Mutations in a minibinder against dTTP/UTP pyrophosphatase

The target was a dTTP/UTP pyrophosphatase from Pseudomonadota: MSSRPDLILASASPRRLALLNQVGVEPEHLVPAHVDETPEKGELPRKLAQRLADLKALTAQHKARIAGFGSNALVLGADTVVAVGRRILPKAETMEEATDCLRLLSGRSHRVYTGVTLITPSGAKRQRLVETRIRFKRLSNREMEAYLASAEWRDKAGGYAIQGIAGAFVVKMSGSYTGVVGLPLNEVTQLLAGEGYPVHFNWLNQSSHSGV

The starting design was a 94-residue minibinder: NLFERLMNSPSDTLSVSDVREFARLLERYLRRNPDSEVVPVVRWMVRQLYRLVRKAEAGSGTVSNREFRQYFLPQYPFLLGVFREMEEQERRRQ

The predicted pose of the binder on its target:
């Protein structure tokens, strides 16, 4: 007997939705969870990423249930943190913030942590923390100025989007590319399959990409 | 606008024609803005709208307002932004 659970994505990120669609996963609902993302004093970047993923998934589950849906849904939350050592880089909202991020990242290695939390209808939590190490080339003044003018950095953790122009800055990476974009697809598909979501069946049916 | 009218409807049901018109407005947005970073979310919305239309046509003949709101109420601030962008684009054409 297959009873496919619904999926709620606890995110406002178009990138995370696009990633799920890339592997044939269509959430039944999108329920953004606006939570306080301020790090606690002394909080490690990896702890922050997992804590916020948990909080977003739990908050979205509660919101859905109060609104009268999702009692039989899996709820997927995620959070991405860019860090140099223990220094957490912000989601850049201004050109000054983006400039500061790029100057810090230029010519050095940094880490991207993506926390993933899947909450079952019964309240069980399944968690993954995915770390990716990235080395940027040293950015010339010309490259920096051109990148900032592109606006690609806007509202991105660490002031860059690896899937865009900033991919040209990456000398080496170890970890999950999709994790850096926003949702580590290997880990996410494993969690979903483990809870009975038919991820691989959708791959056999290419029509999931032809729907409008 | 149509989105606000649908979201604020006091009725238990919405007409299939209004829901279909909303889907067509979002499809127009997609045609005019193929490179927008919000395209994945707008495309998802179109798919849910047509799912609601198909369910209505196979059953009661009307769209459940409760189900419509479950999909779209969480998206209300986002959709206001999309409609403001569409209105500005139309103003520039006139």
């Amino acid at each position: 007997m297959s009873s496919r659970p619904d999926l709620i994505l606890a995110s406002a990120s178009p990138r995370r939705l696009a990633l799920l669609n890339q592997v044939g996963v269509e959430p039944e609902h999108l329920v953004p969870a606006h939570v306080d993302e301020t790090p606690e004093k002394g909080e490690l970047p990896r702890k922050l990423a997992q804590r916020l993923a948990d909080l977003k998934a739990l908050t979205a589950q509660h919101k859905a249930r109060i609104a009268g849906f999702g009692s039989n849904a899996l709820v997927l939350g995620a959070d991405t943190v860019v860090a140099v050592g223990r220094r957490i880089l912000p989601k850049a909202e201004t050109m000054e913030e983006a400039t500061d991020c790029l100057r810090l990242l230029s010519g050095r290695s940094h880490r991207v942590y993506t926390g993933v939390t899947l909450i079952t209808p019964s309240g069980a939590k399944r968690q993954r923390l995915v770390e990716t190490r990235i080395r940027f080339k040293r950015l010339s003044n010309r490259e920096m100025e051109a990148y900032l003018a592109s606006a690609e950095w806007r509202d991105k953790a660490g002031g860059y989007a690896i899937q865009g122009i900033a991919g040209a800055f990456v000398v080496k990476m170890s970890g999950s590319y999709t994790g850096v974009v926003g949702l580590p697809l290997n880990e996410v598909t494993q969690l979903l399959a483990g809870e009975g979501y038919p991820v691989h069946f959708n791959w056999l049916n290419q029509s999931s990409h032809s729907g409008v | 606008n149509l989105f606000e009218r649908l979201m604020n409807s006091p009725s238990d049901t919405l007409s299939v024609s209004d829901v279909r018109e909303f889907a067509r407005l979002l499809e127009r947005y997609l045609r005019r803005n193929p490179d927008s970073e919000v395209v994945p979310v707008v495309r998802w919305m179109v798919r849910q709208l047509y799912r609601l239309v198909r369910k209505a046509e196979a059953g009661s003949g009307t769209v459940s307002n409760r189900e419509f709101r479950q999909y779209f109420l969480p998206q209300y601030p986002f959709l206001l932004g999309v409609f403001r962008e569409m209105e500005e684009q139309e103003r520039r054409r006139q």

The site on the target ran from a helix bearing Pro14, Leu17, Ala18 and Asn21, through an acidic loop (Glu26 to Glu28), into a strand (His29 to Val31). Ala67, Gly68, Phe69 and Lys156 also lined it. The binder approached mainly with its third and fourth helices. Every structure and binding outcome here was computed, and nothing was measured. Mutated residues belong to the binder, and the partners they touched belong to the target.

1. Glu37Lys reversed the charge of a loop residue that formed a salt bridge with target Lys156. With it applied, predicted binding was reduced. The lysine only grazed Pro14, and binder Arg66 lost its hydrogen bond to target Gly68. Facing Lys156 with a like charge was probably unfavorable.

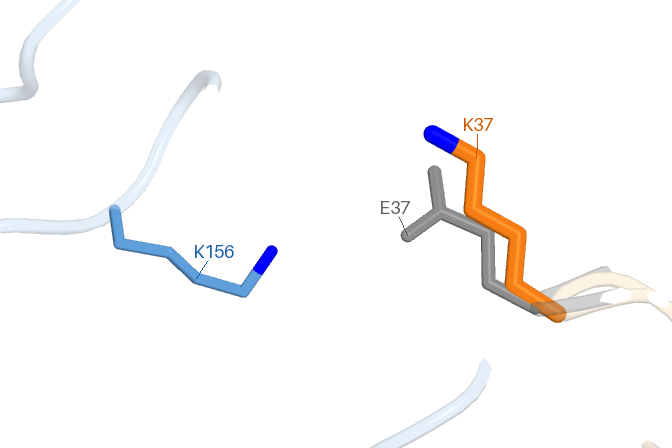
Glu37Lys beside Lys156, with the old side chain gray, the new one orange and target residues blue. Dashes in these pictures mark polar contacts in a single prediction; the text counts only contacts that most of the models share.

2. Glu37Arg came with Val46Ser, Gln48Asn and Arg51His in helix 3, where Val46 had rested on target Val212, Gln48 had hydrogen-bonded to Glu26, and Arg51 had brushed Glu26 and Glu28. Were the binder to take on all four, the predicted result would be a large loss of binding. The Lys156 bridge and Val212 contact disappeared, and the shorter asparagine seemed unable to bond with Glu26.

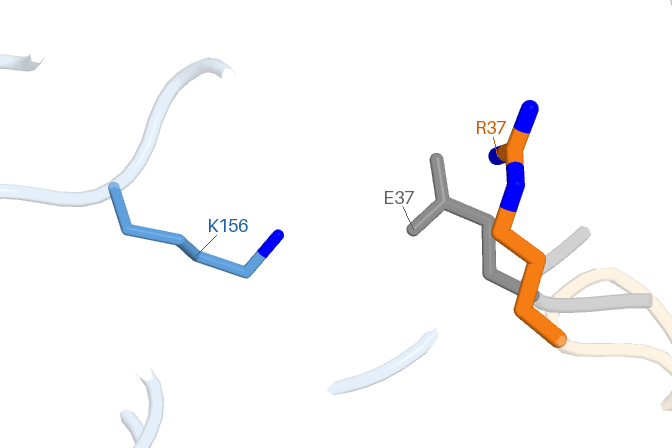
Glu37Arg beside target Lys156.

3. Val41Trp, Arg47Val, Arg66Ser and Gln70Met were combined. Val41 had lain against target Pro14 and Leu17, Arg47 had engaged Asn21, Glu26 and Val212, and Arg66 and Gln70 had bonded to the Gly68 backbone. Swapped in, they severely impaired modelled binding. Trp41 shifted toward Ala12 and Met70 met His29 and Phe69, but these contacts apparently could not replace the lost polar bonds.

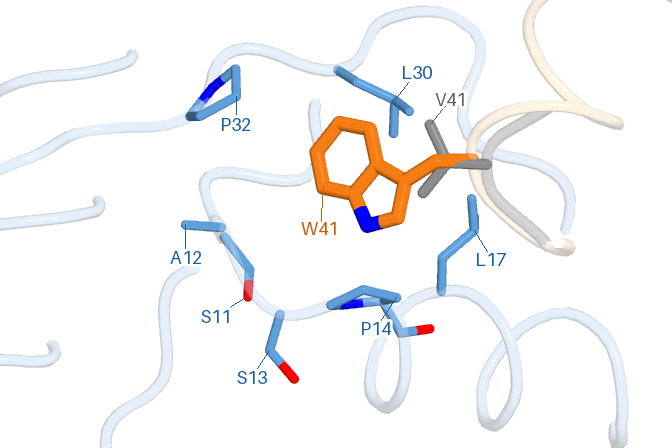
Val41Trp among target Ala12, Pro14 and Leu17.

4. Glu37Gln, Arg51Met, Gln70Tyr and Tyr71Ile altered the partners of target Lys156, the acidic loop, Gly68 and His29, respectively. With these applied, predicted binding was greatly reduced. Tyr70 kept contact with Phe69 but lost the Gly68 bond, Met51 and Ile71 found no stable partner, and neutral Gln37 could form no salt bridge. Several losses probably added up.

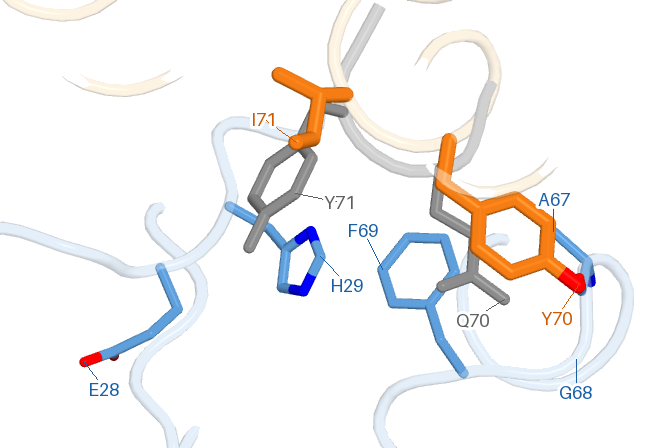
Gln70Tyr and Tyr71Ile near target His29, Gly68 and Phe69.

5. Pro74Val changed a loop residue that skimmed target Leu30, Val31 and Pro32. Taking it on would be expected to weaken binding. Valine settled against Val31, while binder Arg66 let go of Gly68. Proline's rigidity may have helped position this loop.

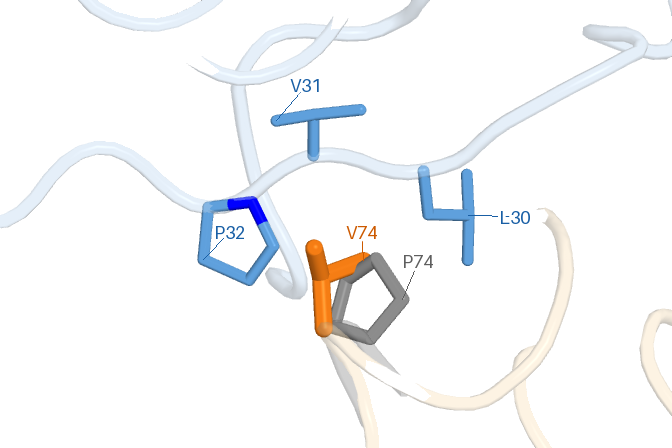
Pro74Val beside target Leu30, Val31 and Pro32.

6. Glu37Arg, Val46Trp, Tyr50Phe and Gln70Leu replaced the partners of target Lys156, Val212 and Gly68, along with Tyr50, which had none. The set sharply impaired computed binding. Leu70 still touched Phe69, but neither new aromatic engaged the target, so there was seemingly nothing to offset the lost salt bridge and hydrogen bond.

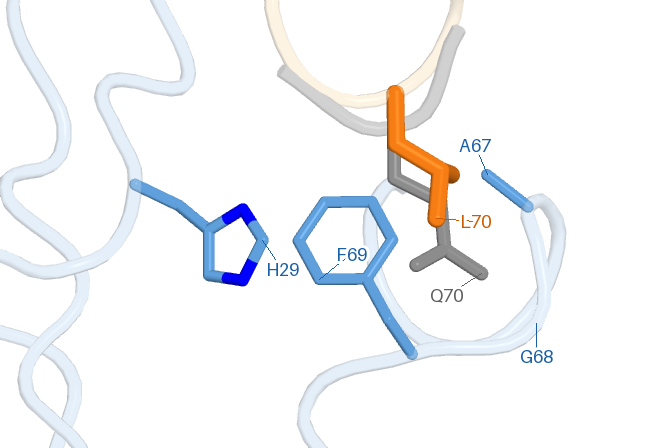
Gln70Leu near target Gly68 and Phe69.

7. Glu37Gln, Arg47Lys, Gln70Arg and Tyr71Arg changed the residues facing target Lys156, Glu26, Gly68 and His29. With them applied, binding was predicted to fall. Both arginines preserved their predecessors' contacts, and Lys47 still paired with Glu26. The Lys156 bridge and the bond to Asn21 vanished, as did the hydrogen bonds of binder Gln48 and Arg66, which could account for the decline.

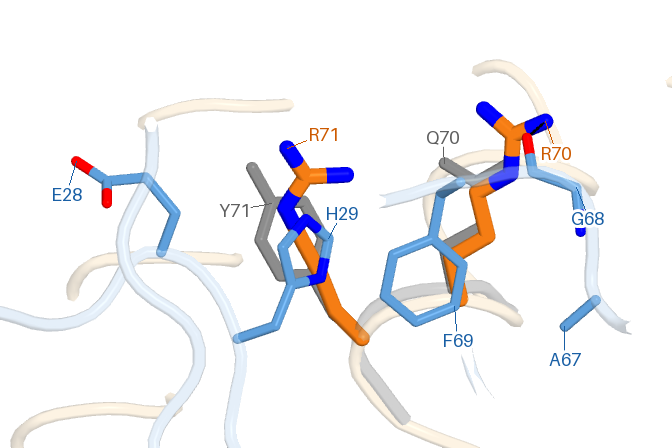
Gln70Arg and Tyr71Arg near target His29, Gly68 and Phe69.

8. Val46Trp, Arg47Val, Gln70Trp and Pro74Val replaced residues touching target Val212, Asn21 and Glu26, Gly68, and the strand. Adopting them would bring a large predicted loss of binding. Trp70 spread across Val31, Ala64, Ala67 and Phe69, yet the polar bonds to Asn21, Glu26 and Gly68 were gone. Extra hydrophobic packing appeared a poor substitute.

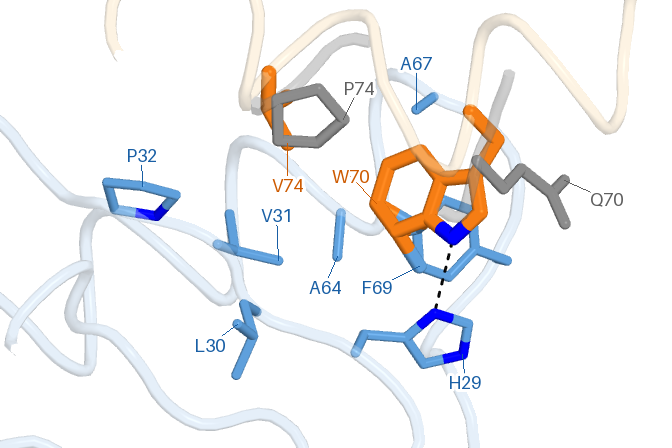
Gln70Trp and Pro74Val among target Val31, Pro32, Ala64, Ala67 and Phe69.

9. Arg47Leu, Tyr50Phe, Arg66Lys and Tyr71Trp altered the partners of target Asn21 and Glu26, Gly68 and His29, plus the unengaged Tyr50. Together they greatly impaired modelled binding. Trp71 added a hydrogen bond to His29 and binder Arg43 picked up Asn21, but Lys66 found no partner and Leu47 could not pair with Glu26. Removing that positive charge was a plausible cause.

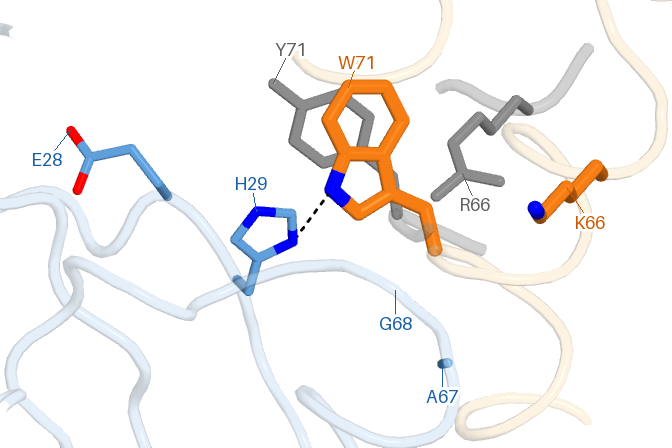
Tyr71Trp and Arg66Lys near target His29 and Gly68.

10. Pro40Phe came with Tyr50His, Arg51Leu and Arg66Lys. Pro40 had sat on target Pro14 and Ala18, Tyr50 had been free, Arg51 had skirted the acidic loop, and Arg66 had bonded to Gly68. With these applied, expected binding was reduced. Phe40 lay on Leu17 and Ala18, perhaps crowding binder Val41 off Leu17, and the other three made no lasting contact.

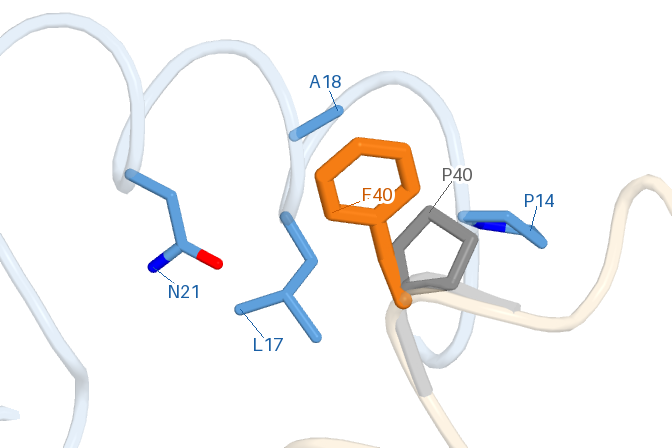
Pro40Phe against target Pro14, Leu17, Ala18 and Asn21.

11. Trp44Leu shrank a residue that lay across target Leu17, His29 and Leu30 and hydrogen-bonded to the Pro27 backbone. Were the binder to take it on, the predicted result would be a loss of binding. Leucine touched Leu17, Glu26 and Leu30 but lost His29 and Pro27, and contacts shifted elsewhere, breaking the Lys156 bridge. The indole, offering both a broad face and a hydrogen-bond donor, probably seated the helix.

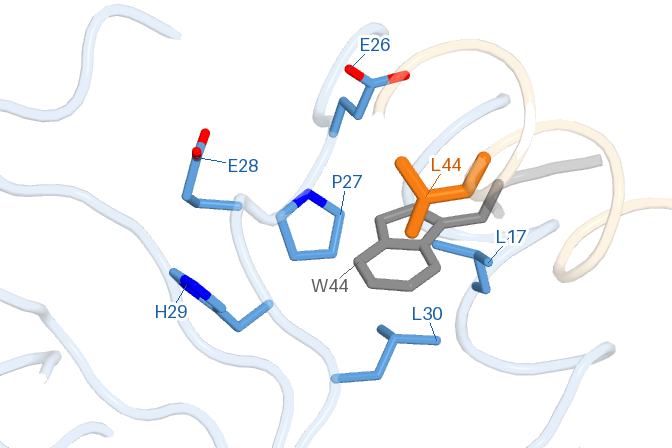
Trp44Leu among target Leu17, Pro27, His29 and Leu30.

12. Glu37Phe, Pro40Phe, Arg51His and Gln70Met replaced residues facing target Lys156, Pro14 and Ala18, the acidic loop, and Gly68. Swapped in, they markedly impaired predicted binding. Phe37 met Pro14 and Arg15, Phe40 kept Ala18, and Met70 lay on His29 and Phe69. Again, packing seemed not to repay the lost polar bonds.

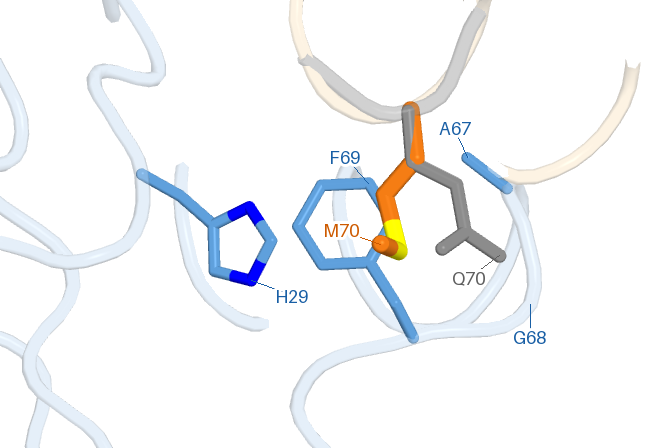
Gln70Met near target His29, Gly68 and Phe69.

13. Glu37Lys, Val38Ala, Gln48Glu and Gln70Ile changed the partners of target Lys156, Pro14 (touched only lightly), Glu26 and Gly68. With them applied, computed binding was greatly reduced. The mutant could not be placed reliably on the target, so its contacts were unknown. Like charges opposite both Lys156 and Glu26 may have been responsible.

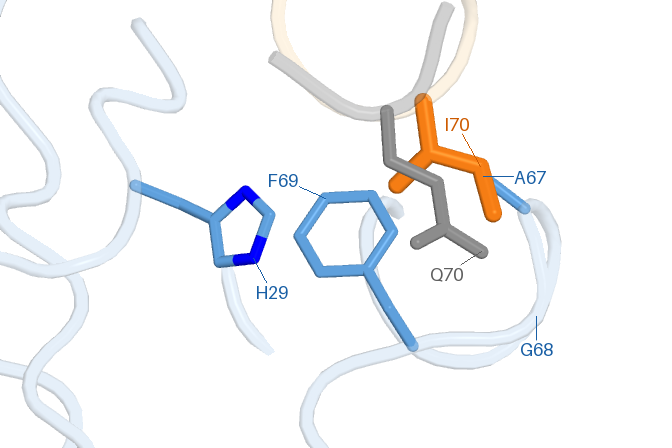
Gln70Ile, overlaid on the earlier design's pose, near target Gly68 and Phe69.

14. Val38Leu, Gln48Asn, Gln70Glu and Tyr71Lys altered residues at target Pro14, Glu26, Gly68 and His29. Taking them on would leave predicted binding about the same. The hydrogen bonds from positions 48 and 70 were lost, but Lys71 kept His29 and bonded to the Glu28 backbone, possibly compensating. The starting design remained the best design so far.

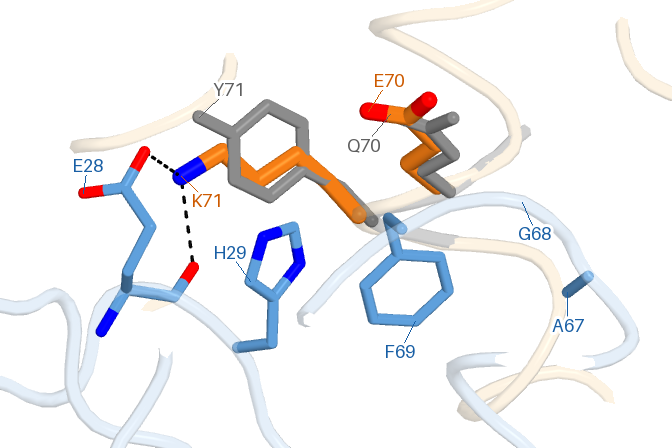
Gln70Glu and Tyr71Lys near target Glu28, His29 and Phe69.

15. Val41Leu, Gln48His, Arg51Lys and Tyr71Lys replaced the partners of target Pro14 and Leu17, Glu26, the acidic loop, and His29. The set boosted modelled binding and was carried forward. Leu41 lay on Leu17, and His48 kept the Glu26 hydrogen bond while resting against Glu26 and Glu28. Both lysines formed salt bridges with Glu28, and Lys71 also bonded to its backbone. Fuller pairing with the acidic loop likely helped, though no single mutation could be credited.

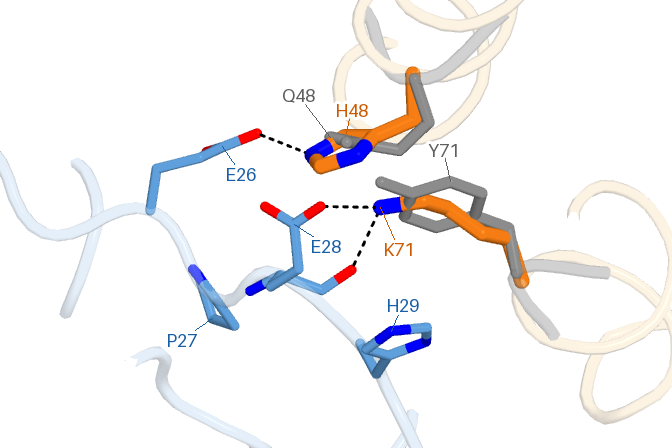
Gln48His and Tyr71Lys along target Glu26, Pro27, Glu28 and His29.

16. Val38Asp and Pro74His, at positions that grazed target Pro14 and the Leu30–Pro32 stretch, joined the reversions Leu41Val and His48Gln, at Leu17 and the acidic loop. With these applied to the best design so far, predicted binding was roughly maintained, and they were not kept. Val41 regained Pro14, Gln48 still bonded to Glu26, and His74 reached Val31 and Phe69. This hinted that the lysines mattered more to the preceding gain, although the new contacts could have masked a loss.

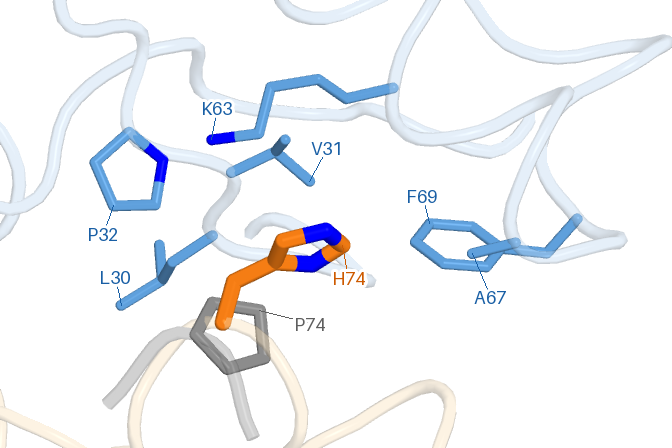
Pro74His near target Val31 and Phe69.

17. Met45His changed a helix 3 residue with no stable target contact. Adopting it gave a predicted improvement in binding, and it was carried forward. Histidine made no stable contact either, although binder Leu41 gained Pro14 and binder Gln75 gained packing on Leu30. The effect was presumably indirect, and the contacts did not reveal its cause.

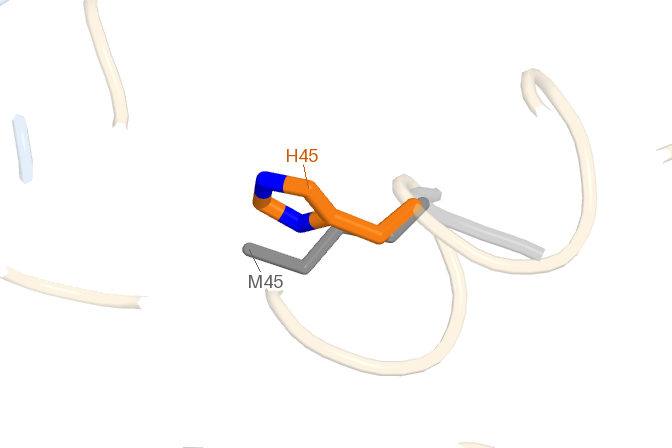
Met45His, with no target residue close enough to be drawn.

18. Pro74His was tried alone, where proline now lay against target Val31 and Phe69. Swapped into the best design so far, it did not appreciably alter predicted binding and was not kept. Histidine retained both contacts and added Lys63, while binder Lys71 came off His29, perhaps an even trade.

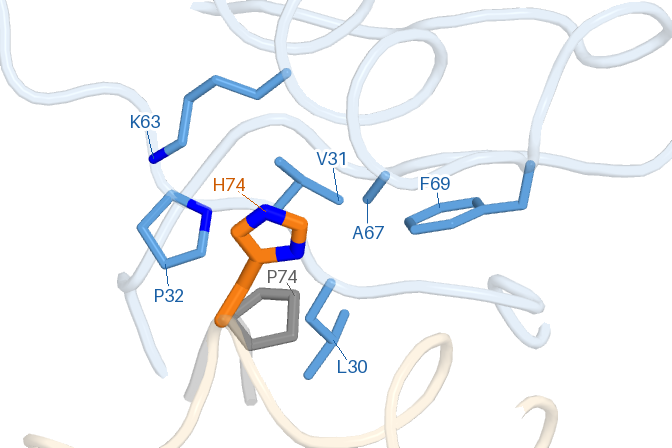
Pro74His among target Val31, Lys63 and Phe69.

The best design overall was mutant 17, carrying Val41Leu, Met45His, Gln48His, Arg51Lys and Tyr71Lys. It was predicted to bind better than the start, with a confidently modelled interface.

Its sequence was: NLFERLMNSPSDTLSVSDVREFARLLERYLRRNPDSEVVPLVRWHVRHLYKLVRKAEAGSGTVSNREFRQKFLPQYPFLLGVFREMEEQERRRQ

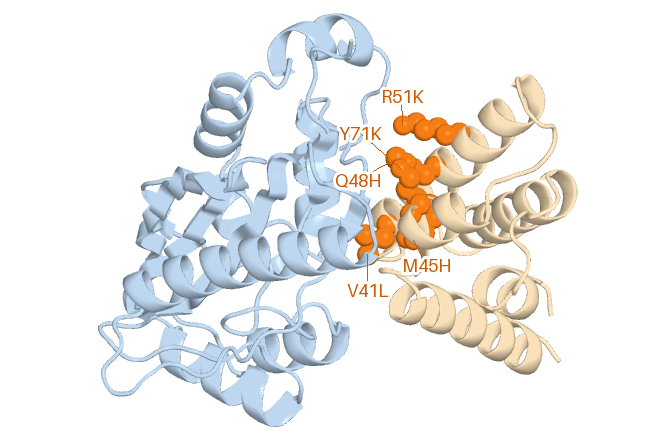
The final complex, with the target pale blue, the binder pale orange and side chains that differ from the start as orange spheres.

The predictions favored a hydrophobic core flanked by complementary charges. At the core, binder Trp44 covered target Leu17, His29 and Leu30 and bonded to Pro27, while Pro40 and a valine or leucine at 41 fitted the Pro14 helix. Binder position 37 was best left acidic, opposite Lys156. The target's acidic loop suited positive charges and hydrogen-bond donors: arginine at 47 and histidine or glutamine at 48 for Glu26, and lysine at 71, and perhaps 51, for Glu28. Binder Gln70 and Gln75 bonded to the backbone at Gly68 and Leu30, and position 74 accepted proline or histidine. Histidine was preferred to methionine at 45, for unclear reasons. The predictions disfavored lysine at 37, leucine at 44 and valine at 74, each tested alone, as well as combinations that stripped the charge from 47 or traded polar bonds for hydrophobic bulk.